The target is thiamine-phosphate kinase from Actinomycetes, possibly just one domain of it, and the binder is a 91-residue minibinder.

Target sequence: MAELSESQLLERIFPRLHYGQEHNPSLILGPGDDAAIVAAPDGRTVLSIDTQVVDQDFRLEWNNGYRTTGYDVGWKAAAQNLSDINAMGARATSLVVSLTMPPETRVAWVEDFADGISAGIRELGAPDCAVAGGDLGRGRELAVSVAILGTLDGKAA

Starting binder: MKRLKRRGRLSGMYAPGDLPMIWITLTGISEEDAEELAEELREELVEELRKYSDIDKDDVEVIRTGPNRLNVEIAYDLEKLPIEKVRRLLR

A model of the two together, with the target as the first chain:
Amino acid sequence: MAELSESQLLERIFPRLHYGQEHNPSLILGPGDDAAIVAAPDGRTVLSIDTQVVDQDFRLEWNNGYRTTGYDVGWKAAAQNLSDINAMGARATSLVVSLTMPPETRVAWVEDFADGISAGIRELGAPDCAVAGGDLGRGRELAVSVAILGTLDGKAA
Amino acid sequence: MKRLKRRGRLSGMYAPGDLPMIWITLTGISEEDAEELAEELREELVEELRKYSDIDKDDVEVIRTGPNRLNVEIAYDLEKLPIEKVRRLLR
């Protein structure tokens, strides 16, 4: 991680986050600019955000010897956010990801994290949910925030 | 399990299939009860699941992840764990 700038790391990560983006009718302007543009098909947007911090919301090193992977964390992040949208009766349309990590975090861990997000979206049947953007930061603790958008497709709330 | 009915509402349960990990989200939990309920739930889940497996409390974490939210995480061999039993215990 210390060998790549944040921009260089994002360039390696975004291809792994491509599930759903190329065929998403709600994604007007995708990642690669200061912001993304997402349509609100019925004039309403369901919006949710969730943050997970190591040793507060999940454990990396378990007493039974299991070690939580980047893939696990990414999968969990996608699943929890999709669950929040599904609980509202909505269809997920996009999400953005913020990952803060210690400087010693390996690039492979972050690549596994991106794969986990994509796998979670795929396995939970949210093909219209595009990863519309992301941000990487450095900090003392590993933390993941995901904001997700959805649509009710004209249904009552 | 009558005690488990106080733990709020099951809002999600996820098992990625090829990993020994389950994540479960419970919402609607009283803020004042959440920390006490986390340890009680962990102990009760292990007690019940031990009837069907060699699961131990080192395999189960229950973590308060919001004022009204608990996450249950189980790191255990999924072939030995009856996932539908876990769902019933938390419903």

The target's site combines a helical surface, including Y71, D72, W75, K76 and Q80, with loops bearing D57, R59, W62, N64 and Y66, and the strand residue D50. All structures and binding changes here come from computer prediction, not from the lab. Each trial mutates the current lead, initially the starting binder, and is judged against it.

Problem 1. The binder receives P16->F, I63->M and A75->V. Its strand residues P16 and I63 touch target W75 and D57 respectively, while its loop residue A75 rests against target W62 and Y66 and hydrogen-bonds through its backbone to target N64. Explain what these mutations do to predicted binding.

Solution. They enhance predicted binding, and this variant becomes the current lead. F16 spans target D72, W75 and K76, M63 reaches target D57, F58 and R59, and V75 keeps the alanine's partners. Binder R69 also gains contact with target Q80, while binder W23 loses target W75. Larger nonpolar side chains probably cover the surface more fully, though no single mutation can take the credit.

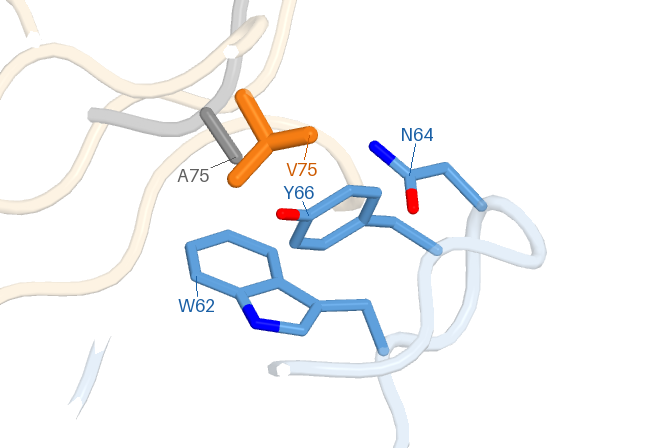
A75->V is shown by target W62, N64 and Y66, with the old side chain gray, the new one orange and target residues blue. These views use one predicted model apiece and draw its polar contacts as dashes; the discussion ignores those that don't recur across predictions.

Problem 2. Binder E61, on the third strand, forms a salt bridge with target R59 and touches target W62. Is E61->D likely to make the binder stickier?

Solution. No, predicted binding is about unchanged, and the current lead stays. D61 keeps both interactions, suggesting that the shorter acid reaches the arginine just as well.

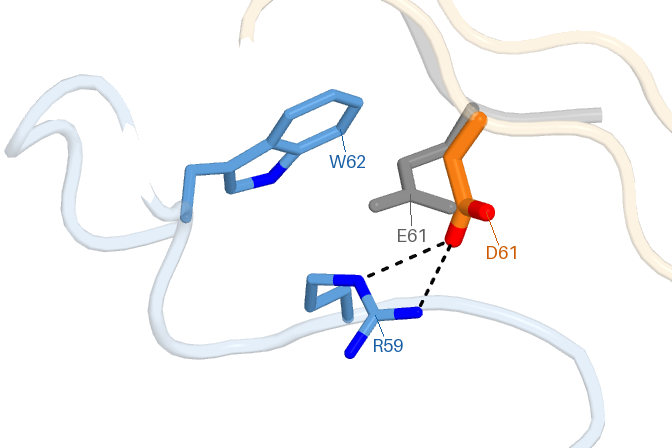
E61->D is shown with target R59 and W62.

Problem 3. Binder E73, on the fourth strand, lies against target W62 and forms a salt bridge with target K76. Statement: E73->Y would impair recognition of the target. True?

Solution. Not true; predicted recognition stays steady, and the mutation is not kept. Y73 touches target W62 and K76 and hydrogen-bonds to the backbone of target D57. Its salt bridge is gone, as is the one between binder R69 and target D50, but the ring's contacts and new hydrogen bonds elsewhere may compensate.

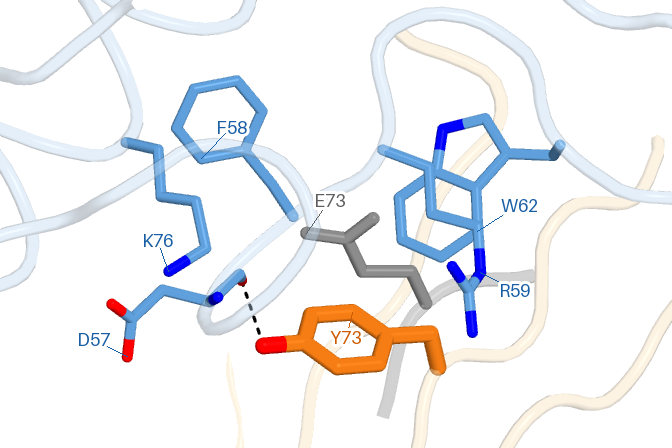
E73->Y is shown among target D57, F58, R59, W62 and K76.

Problem 4. Binder L19, in a loop, leans on target Y71. What does L19->P do to the predicted affinity?

Solution. It lowers the predicted affinity, so the current lead stands. P19 has no lasting target contact, and the binder docks differently. Proline is shorter and restricts the backbone, which may not suit the loop in its present sequence.

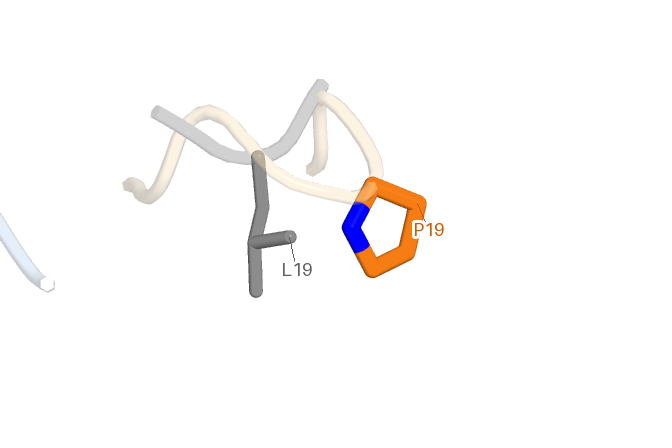
L19->P is shown with the two binders superimposed and no target residue near enough to draw.

Problem 5. Binder E61 pairs with target R59, and binder R69, on the fourth strand, pairs with target D50 and touches target Q80. Explain what E61->Q and R69->H together do to predicted binding.

Solution. They greatly impair predicted binding and are discarded. The variant has no reliable docked structure from which to read contacts. Glutamine is neutral and histidine mostly so, making lost charge pairing a plausible cause, though the two effects cannot be separated.

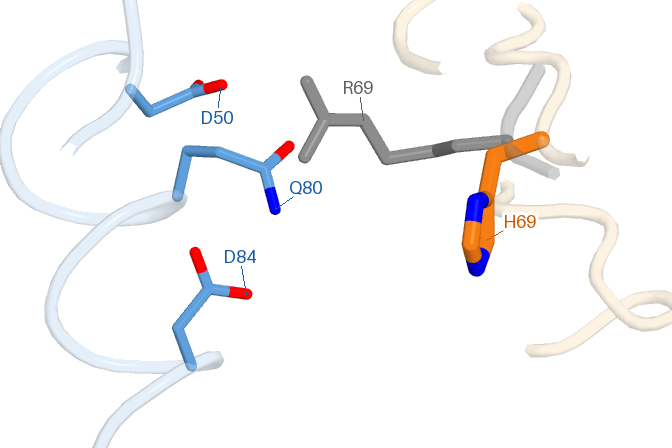
R69->H is overlaid on the current lead's pose, near target D50, Q80 and D84.

Problem 6. Binder F16, on the first strand, covers target D72, W75 and K76. Is F16->S likely to make the binder stickier?

Solution. No, predicted binding is about the same, and F16 stays. S16 touches only target W75, but neighbors adjust: binder L19 gains target W75, and binder W23 gains target D72 while losing A79 and Q80. The ring seems dispensable, so it may not have driven the gain in trial 1.

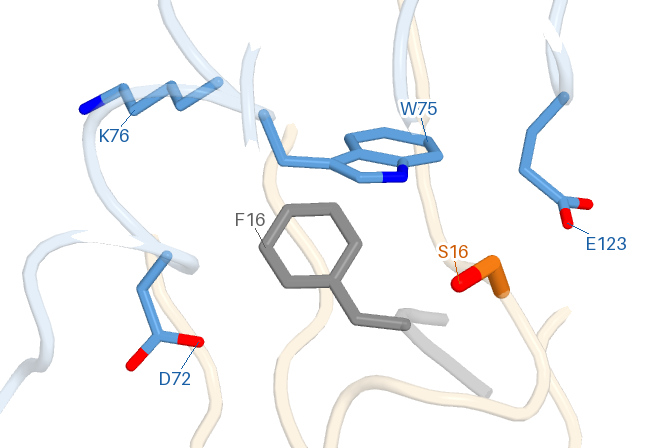
F16->S is shown with target D72, W75, K76 and E123.

Problem 7. Binder E61 and R69 form salt bridges with target R59 and D50 respectively. Statement: E61->K with R69->P would impair recognition. True?

Solution. True; predicted recognition is severely impaired, with no dependable placement of the binder, and the pair is dropped. Lysine would put a positive charge beside target R59, while proline removes the partner of target D50 and may distort the strand. Either could be responsible.

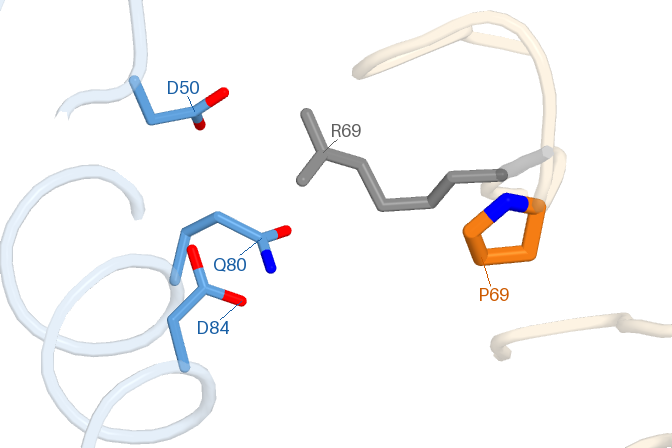
R69->P is overlaid on the current lead's pose, near target D50, Q80 and D84.

Problem 8. Binder F16 covers target D72, W75 and K76, I74 on the fourth strand only grazes target W62, and V75 meets target W62, N64 and Y66. What do F16->M, I74->T and V75->A do to the predicted affinity?

Solution. They lower the predicted affinity sharply and are not kept. The docking becomes too uncertain to describe. Position 16 has tolerated serine, and the starting binder had A75, so suspicion falls on I74->T. The isoleucine may support the binder's own fold, but this trial does not isolate it.

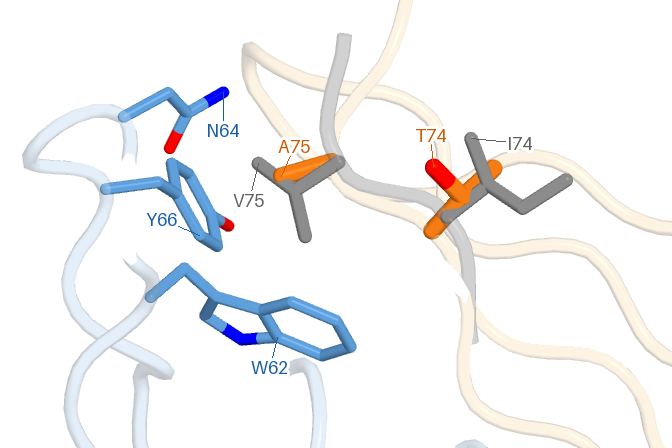
V75->A and I74->T are shown with target W62, N64 and Y66.

Problem 9. Binder F16 lies on the target's helical surface, E73 pairs with target K76, and I74 brushes target W62. Explain what F16->L, E73->K and I74->E do to predicted binding.

Solution. They strongly impair predicted binding, leaving no trustworthy complex, and the current lead remains. K73 may be repelled by target K76, and a charge at position 74 could unsettle the binder's fold. Their separate contributions are unknown.

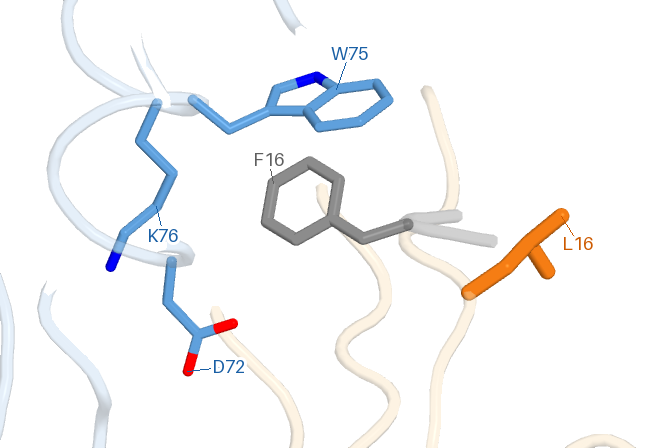
F16->L is overlaid on the current lead's pose, beside target D72, W75 and K76.

Problem 10. Binder Y14, on the first strand, touches target L124, E73 contacts target W62 and K76, and V75 sits against target W62 and Y66. Are Y14->F, E73->I and V75->A likely to make the binder stickier?

Solution. No, it is predicted to be far less sticky, with no convincing docked position, and the set is rejected. F14 lacks a hydroxyl, I73 offers neither glutamate's charge nor tyrosine's hydrogen bonding, and A75 covers less surface. The losses may add up.

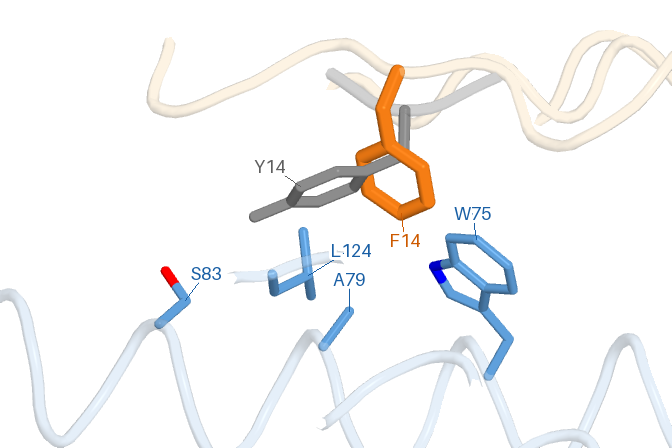
Y14->F is overlaid on the current lead's pose, near target W75, A79, S83 and L124.

Problem 11. Binder E73 sits against target W62, paired with target K76. Statement: E73->R alone would impair recognition. True?

Solution. True; predicted recognition is badly impaired, the binder cannot be placed with confidence, and E73 stays. Since neutral tyrosine is tolerated, the likely trouble is a positive charge near target K76 and R59, more than the missing salt bridge. This supports the suspicion of K73 in trial 9.

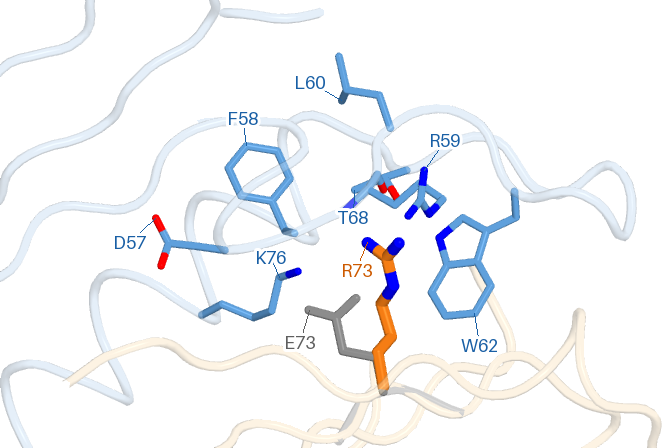
E73->R is overlaid on the current lead's pose, among target residues including D57, R59, W62 and K76.

Problem 12. Binder D18, in a loop, makes no consistent contact with the target. What does D18->E do to the predicted affinity?

Solution. It raises the predicted affinity, and this variant becomes the current lead. E18 has no consistent target contact either, but binder L19 takes over from binder P20 in touching target Y66. A shift in the loop may be responsible, though the contacts do not really explain the gain.

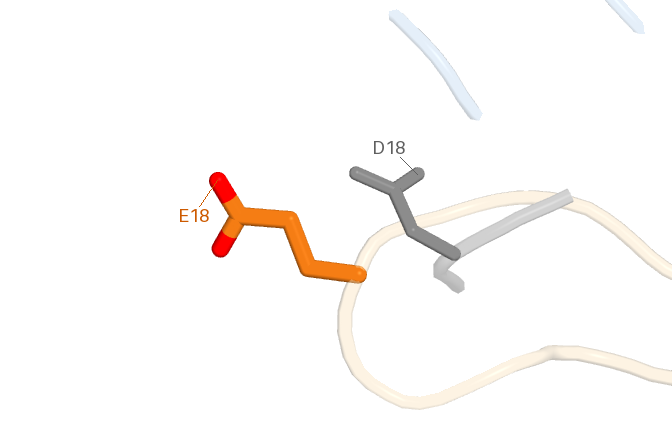
D18->E is shown with the two binders superimposed and no target residue near enough to draw.

Problem 13. Binder L19 now touches target Y66, and E61 still contacts target R59 and W62. Explain what L19->P and E61->D together do to predicted binding.

Solution. They enhance predicted binding, and both enter the current lead. P19 rests on target Y66, D61 preserves the salt bridge and its contact with target W62, and binder M63 trades target R59 for D55. Earlier, L19->P alone was unfavorable and E61->D neutral. With E18 present, proline may steady a loop already lying against target Y66, but neither mutation is tested alone in this setting.

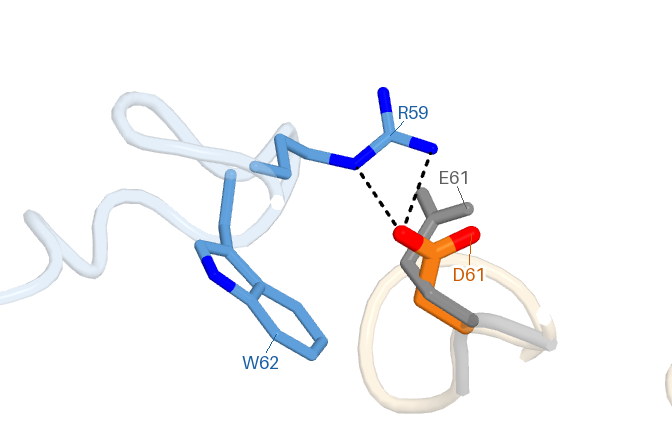
E61->D is shown beside target R59 and W62.

Problem 14. Binder M21, on the second strand, touches target D72 and K76. Is M21->I likely to make the binder stickier?

Solution. No, predicted binding is essentially unchanged, and M21 stays. I21 keeps target D72 and exchanges K76 for Y66. Binder M63 regains target R59, and binder N71 hydrogen-bonds to target Q80, without net benefit. Either nonpolar side chain appears to fit.

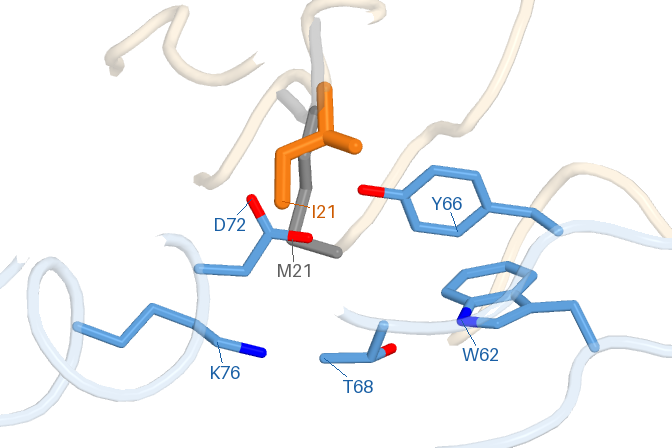
M21->I is shown with target W62, Y66, T68, D72 and K76.

Problem 15. Binder M21 touches target D72 and K76, while R50 and V86, in the binder's first and second helices, have no regular target contact. Statement: M21->I, R50->K and V86->I would impair recognition. True?

Solution. Not true; predicted recognition holds steady, and the current lead is retained. The contacts change as in trial 14. K50 and I86 do not engage the target, and these conservative swaps probably matter little.

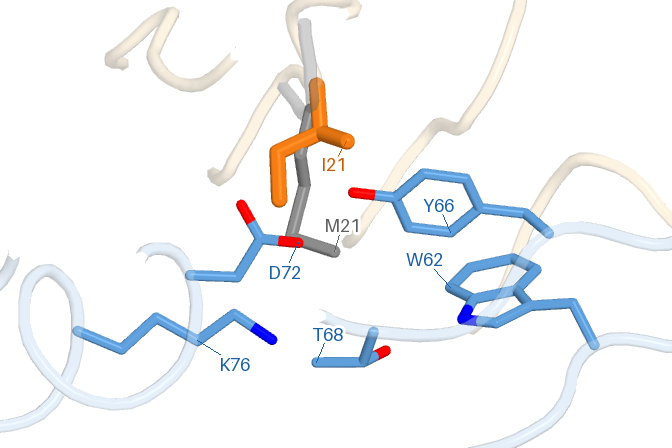
M21->I is shown among target W62, Y66, T68, D72 and K76.

The best design overall comes from trial 13 and carries P16->F, D18->E, L19->P, E61->D, I63->M and A75->V. It is predicted to bind far better than the starting binder, with a confidently modelled interface.

Final binder: MKRLKRRGRLSGMYAFGEPPMIWITLTGISEEDAEELAEELREELVEELRKYSDIDKDDVDVMRTGPNRLNVEIVYDLEKLPIEKVRRLLR

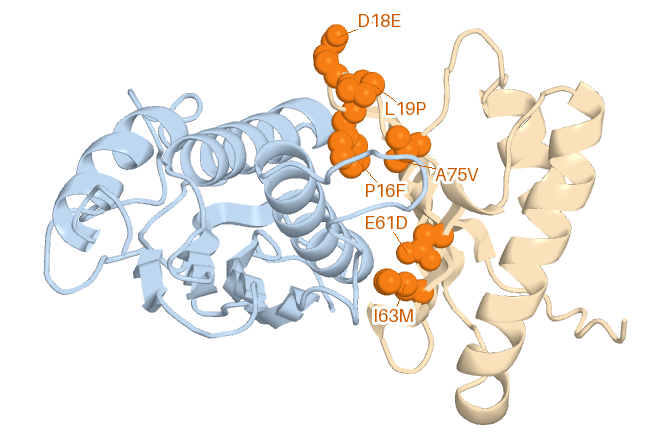
The final complex is shown with the target pale blue, the binder pale orange and the side chains that differ from the start as orange spheres.

The predictions favor a binder that combines matched charges with broad nonpolar contact. Position 61 suits either acid opposite target R59, arginine at 69 complements target D50, and position 73 accepts glutamate or tyrosine against target W62 and K76. Binder Y14, F16, M21 and W23 cover the target's helical surface, with room for serine at 16 or isoleucine at 21. Binder M63 lies along the target loop around D57, V75 meets target W62 and Y66, and D59 and the backbone of V75 hydrogen-bond to target N64. In the binder's loop, glutamate is favored at 18, and proline at 19 is favored only in the company of E18 and D61.

The clearest thing to avoid is a positive charge at binder position 73. The predictions also disfavor giving up the acid at 61 and the arginine at 69 together, and they suggest caution with polar residues at 74, although those were tried only alongside other mutations.